Substitutions in a minibinder against an SH3b domain-containing protein

The starting design was an 85-residue minibinder that sat with its first strand and second helix against a short strand of its target, an SH3b domain-containing protein from Gammaproteobacteria. All structures here were modeled, and every effect on binding is a prediction drawn from them, not a measurement.

Target sequence: MMVKLKYMKTLLSIALFCSVAPLLHAEDCVKLEEKAEQKEVQIIPRWGMKVIAPTRVYFHSAPSNACKIRDLFMIKTDHITAYSTYDDGQEQWVSIMYFSKRLGDTVQGWSKLKDFEYTGTMSGL

Starting design: DNLENFIEVAKEVAARNKHLGTSVKDLLALAILTAEEVIAKGYGVVAVQIVDDGDSFKLVFKMKSGEISEERVTFQQLKEIVEAQ

Co-folded model of the target and the binder:
């Protein structure tokens, strides 16, 4: 059920807060990811970025601290491809793709944009 | 005009990608591929941002000059392009 945004002119931050509690469960992260996909900004060409944070940078299944994937992270100097951004009203999130040598596979998820430094555009393929 | 160029290129892209249907996900795929082609064709566009805006995509074009322009392409316009293939 959509929350009516009639109250946004005075309650922008409160409206977000009122929606947080149900979104903290695993099913809530699936719905948050679906919402984020509808509101994300596609970036063309894709950004190449590297991790600059001094600590582990975790993947999230949706652009929310509550959706952190505990065992899936990147470290400083790891490089990623960024496909889209999402503004949660307080900070920017980036949808990323990263090849994990440990898993032998590509991992996709959300992380905070601030933990990365832009290194250039990722042209074609 | 960036929107006119985008629509013209979208027709070319749709013709090469006849598997694309009219779902919003497929229309977004068309829009992404079209944006990549617009950049490649040298209309002076160096980057494009696309966001779903209900029944349309908002397109933000970054020009080589540094100028930013915003346009909209409706889902209906894109559906007509896909269906014409």
């Amino acid at each position: 059920m959509m929350v009516k945004l009639k109250y946004m002119k005075t309650l922008l931050s409160i409206a977000l807060f009122c929606s947080v509690a149900p979104l903290l469960h695993a099913e809530d992260c699936v719905k948050l990811e679906e919402k984020a996909e509808q509101k994300e900004v596609q970036i063309i060409p894709r950004w190449g970025m590297k991790v600059i944070a001094p600590t582990r940078v975790y993947f999230h299944s949706a652009p929310s601290n509550a959706c952190k994937i505990r065992d899936l992270f990147m470290i400083k100097t790891d490089h990623i491809t960024a496909y889209s951004t999402y503004d949660d009203g307080q900070e920017q999130w980036v949808s990323i793709m990263y090849f994990s040598k440990r898993l032998g596979d590509t991992v996709q998820g959300w992380s905070k944009l601030k933990d990365f430094e832009y290194t250039g555009t990722m042209s074609g393929l | 005009d960036n929107l006119e160029n985008f629509i013209e290129v979208a027709k070319e892209v749709a013709a090469r990608n006849k598997h694309l249907g009219t779902s919003v996900k497929d229309l977004l795929a068309l829009a992404i591929l079209t944006a990549e082609e617009v950049i490649a064709k040298g209309y002076g566009v160096v980057a494009v941002q696309i966001v779903d805006d209900g029944d349309s995509f908002k397109l933000v074009f970054k020009m080589k000059s540094g100028e930013i322009s915003e346009e909209r392409v409706t889902f209906q316009q894109l559906k007509e392009i896909v269906e014409a293939q």

In the binder's first strand, V48 and I50 formed backbone hydrogen bonds with target I44 and Q42, respectively. I50 also packed against both, while binder Q49 and V51 rested on target V41. From the second helix, L28 and I32 met target Q42, and A35 and I39 met target I44. Each mutant carried one binder substitution and was compared with the reference, the best design up to that point.

1. V46->E ranked better than the starting design and was carried forward. Both valine and glutamate only grazed target P45 from the first strand, so the contacts did not explain the gain.

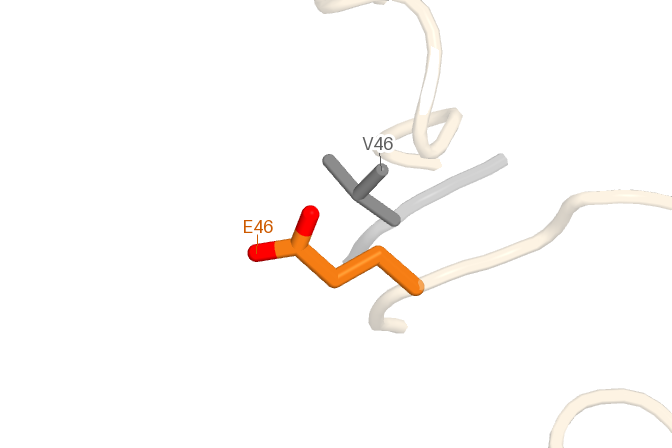
V46->E, with the old side chain in gray and the new in orange; target residues, blue in other close-ups, are too distant to be drawn. Throughout, dashed lines are the polar contacts of just the one model drawn; some don't hold up in repeat predictions, and the text doesn't count them.

2. Q49->A made predicted binding far weaker. In the reference, glutamine lay against target V41 and I43, whereas the mutant could not be placed with confidence. A methyl group was probably too short to cover these nonpolar side chains.

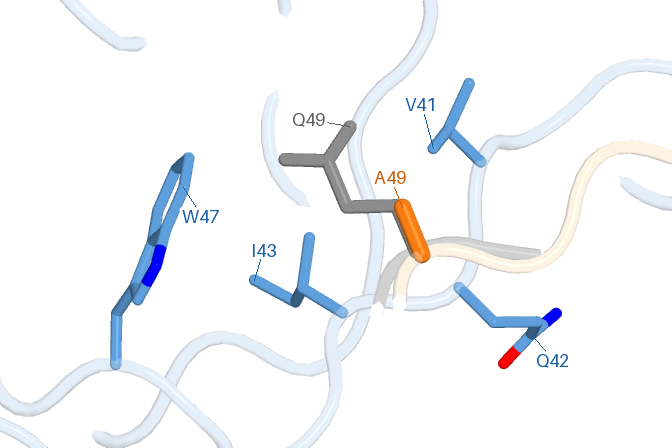
Q49->A laid onto the reference pose, with target V41, Q42, I43 and W47.

3. A35->Y ranked far worse. Alanine had fitted against target I44, and tyrosine left no reliable pose, suggesting that the helix had no room for a ring there.

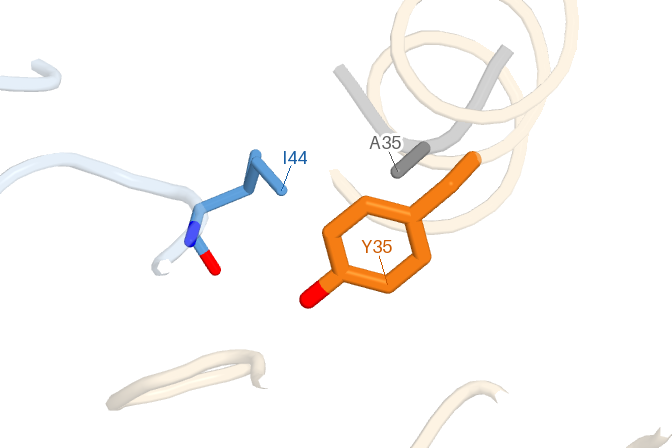
A35->Y laid onto the reference pose, with target I44.

4. With Q49->I, predicted binding was far weaker. No dependable arrangement replaced glutamine's packing on target V41 and I43. Since alanine also fared badly, the position may need glutamine's reach or its polar amide.

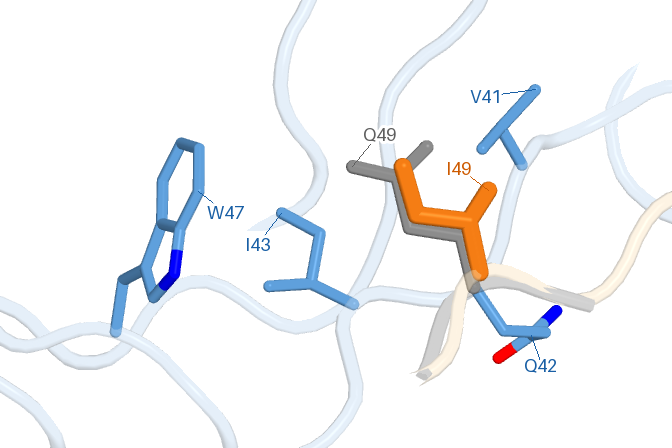
Q49->I, with target V41, Q42, I43 and W47.

5. The A47->I mutant ranked far worse. Alanine, in the first strand, had lightly touched target I44 and P45; isoleucine instead met target V41 in a different pose. The larger side chain may not have fitted the original arrangement.

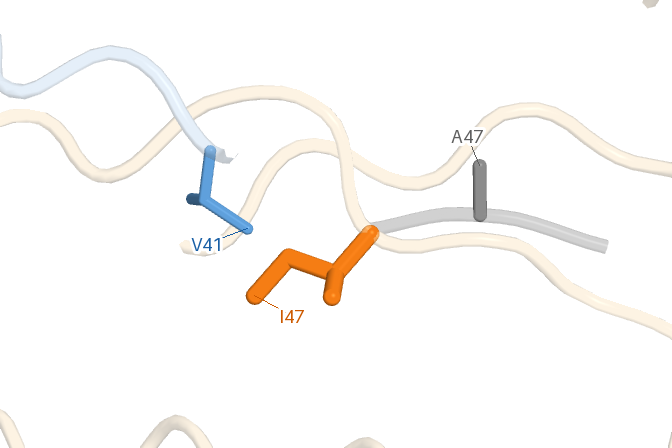
A47->I, with the old binder laid onto the new pose beside target V41.

6. L28->G gave much weaker predicted binding. Leucine had leaned on target Q42, and the mutant's placement was uncertain. Glycine offers no side chain for packing and may also have loosened the helix.

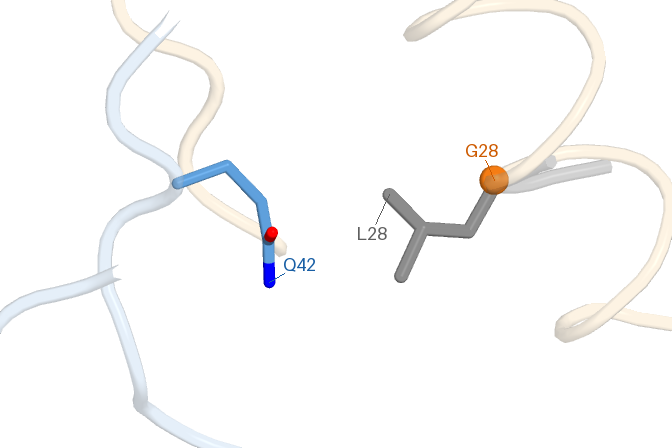
L28->G, with target Q42.

7. I50->Y ranked far worse. Isoleucine had combined a backbone hydrogen bond to target Q42 with packing against Q42 and I44, but the mutant had no trustworthy pose. Tyrosine's bulk plausibly disrupted the strand pairing.

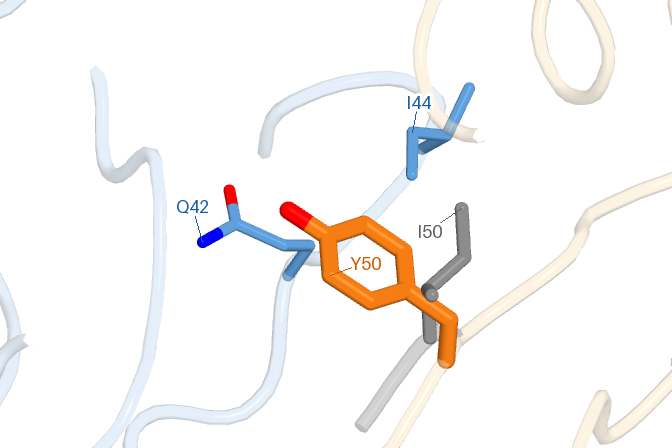
I50->Y laid onto the reference pose, with target Q42 and I44.

8. I39->V left predicted binding about the same and was not kept. Packing at this helix position moved from target I44 to P45, while binder E36 gained contact with I44, perhaps compensating for the shorter side chain.

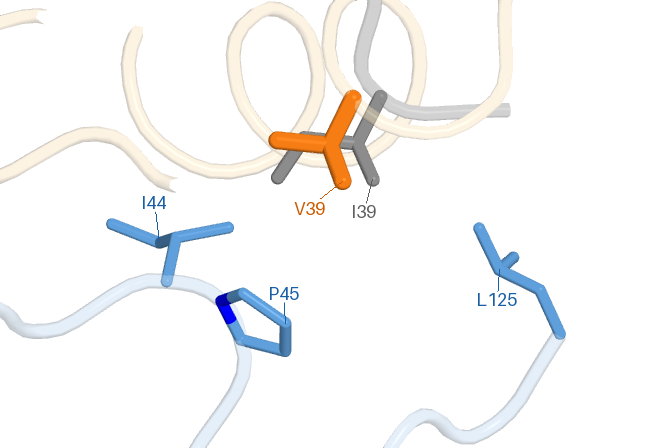
I39->V, with target I44, P45 and L125.

9. With D52->K, predicted binding was stronger, and K52 joined E46 in the reference. Aspartate, in the first strand, had scarcely reached Q38 in the target's helix, whereas lysine hydrogen-bonded to it. Greater length probably helped, and a positive charge may have suited nearby target E37.

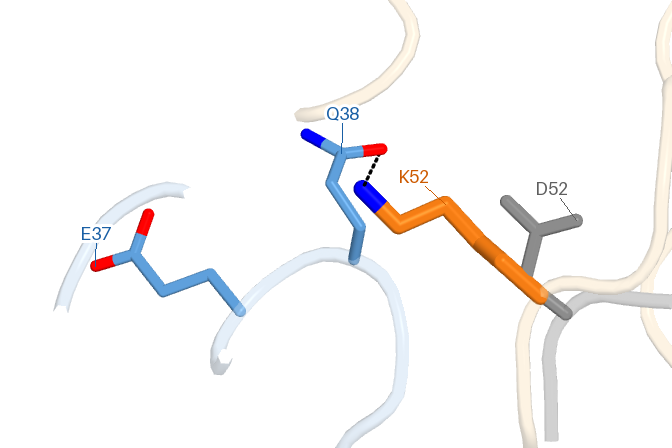
D52->K, with target E37 and Q38.

10. A47->I, repeated on the updated reference, again ranked far worse. Alanine's light contact with target I44 and P45 gave way this time to an uncertain pose, consistent with limited room at this position.

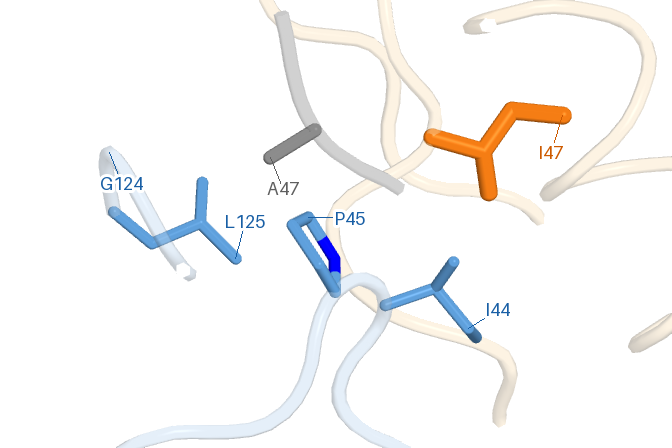
A47->I laid onto the reference pose, with target I44, P45, G124 and L125.

11. V48->I ranked about level with the reference, which retained valine. The pose shifted, but the hydrogen bond to target I44 persisted. That bond uses only backbone atoms, which may explain the tolerance.

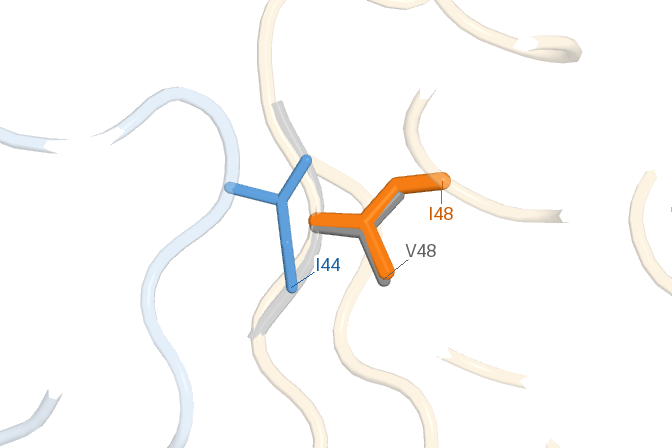
V48->I, with target I44.

12. For A47->F, predicted binding was far weaker. Phenylalanine only brushed target I44 and P45, as alanine had, so the contacts did not account for the loss.

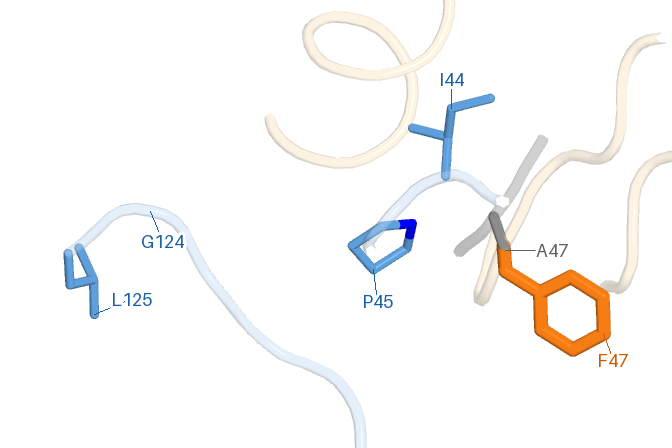
A47->F, with target I44, P45, G124 and L125.

13. I32->S ranked worse. Isoleucine had packed against target Q42, while serine made only marginal contact with target I44. The small polar side chain likely gave the target strand less support from the helix.

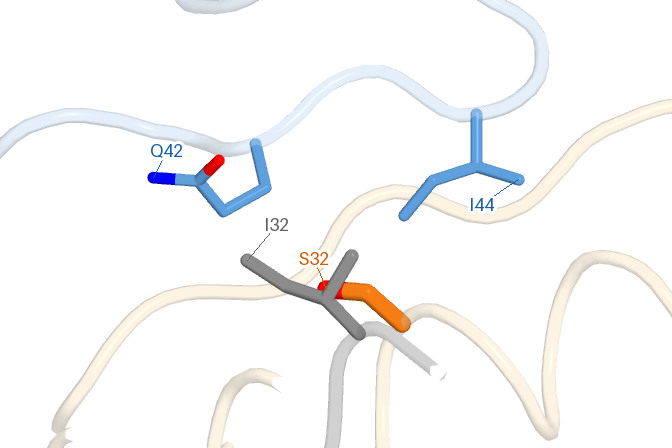
I32->S, with target Q42 and I44.

14. The K62->I mutant ranked better and became the reference. Neither residue at this second-strand position touched the target consistently, although the pose shifted. Isoleucine's preference for strands may have steadied the binder's sheet, but the contacts offered no direct explanation.

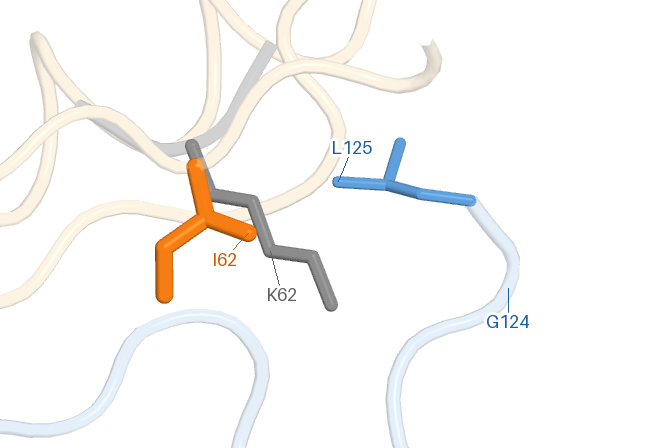
K62->I, with target G124 and L125.

15. After V51->S, predicted binding was essentially unchanged, and valine stayed. Serine still lay against target V41, though binder I50 lost its packing on target Q42. A nonpolar side chain appeared dispensable at position 51.

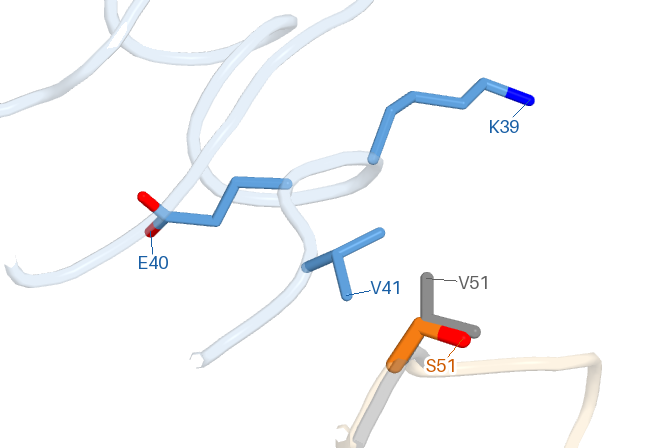
V51->S, with target K39, E40 and V41.

16. V48->M ranked about the same and was not adopted. Methionine preserved the backbone hydrogen bond to target I44, as isoleucine had, again suggesting that side-chain shape mattered little here.

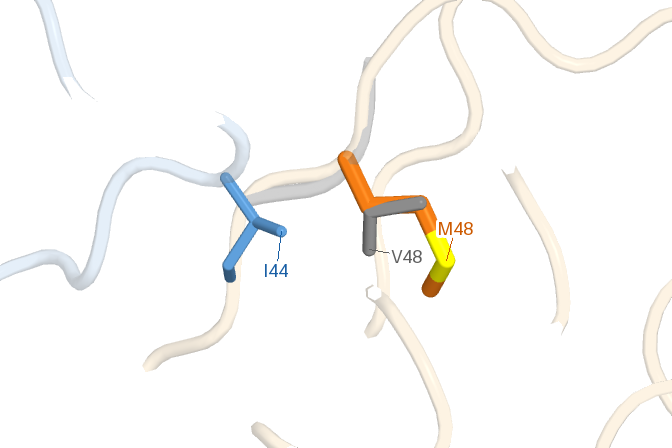
V48->M, with target I44.

17. A47->L led to far weaker predicted binding. Where alanine had skimmed target I44 and P45, leucine packed against target W47; the pose shifted, and binder L28 lost its packing on target Q42. The new contact seemed to come at the expense of the existing fit.

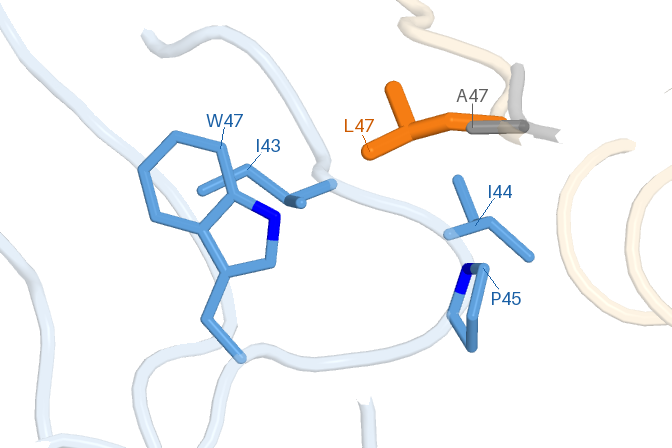
A47->L, with target I43, I44, P45 and W47.

18. K52->R ranked roughly level, so lysine remained. In this reference, lysine only grazed target E37 and Q38, and arginine similarly grazed Q38. Either long, positive side chain appeared acceptable, and the earlier hydrogen bond was not a constant feature.

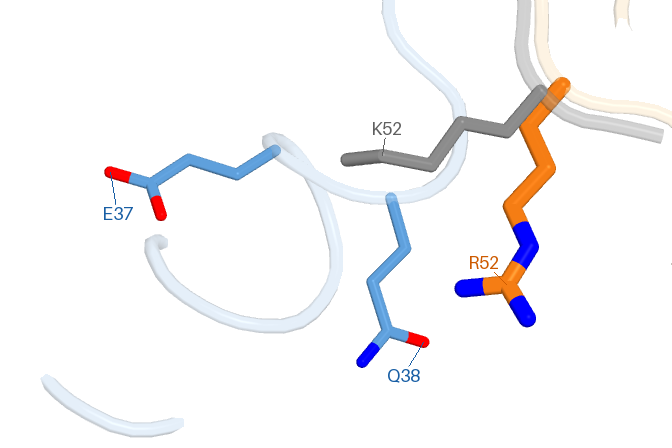
K52->R, with target E37 and Q38.

The best design overall was mutant 14, which combined V46->E, D52->K and K62->I and ranked far better than the start. Its confidently predicted interface retained the starting contacts and added binder E36 against target I44.

Final design: DNLENFIEVAKEVAARNKHLGTSVKDLLALAILTAEEVIAKGYGVEAVQIVKDGDSFKLVFIMKSGEISEERVTFQQLKEIVEAQ

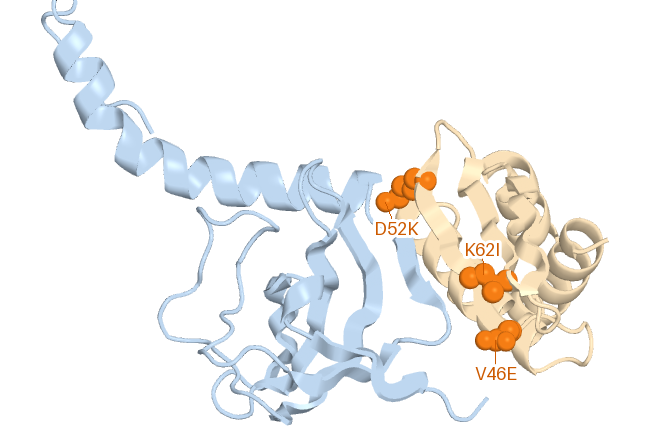
The final complex, with the target in pale blue, the binder in pale orange and side chains that differ from the start as orange spheres.

The predictions favor a binder that pairs a strand with target Q42 and I44 through the backbone of positions 50 and 48, then covers the target's side chains from that strand and an adjacent helix. On the strand, they favor isoleucine at 50 and glutamine at 49, the latter lying over target V41. On the helix, they favor aliphatic L28 and I32 against target Q42 and small A35 against target I44. At the margins, the preferred binder residues are glutamate at 46, lysine or arginine at 52 and isoleucine at 62, though the reasons are less certain.

There is latitude at binder positions 48 (valine, isoleucine or methionine), 39 (isoleucine or valine) and 51 (valine or serine). The predictions argue against tyrosine at 35 or 50, glycine at 28, serine at 32, and alanine or isoleucine at 49. They also favor keeping binder A47 small: it made little contact itself, yet every bulky nonpolar replacement tried ranked far worse.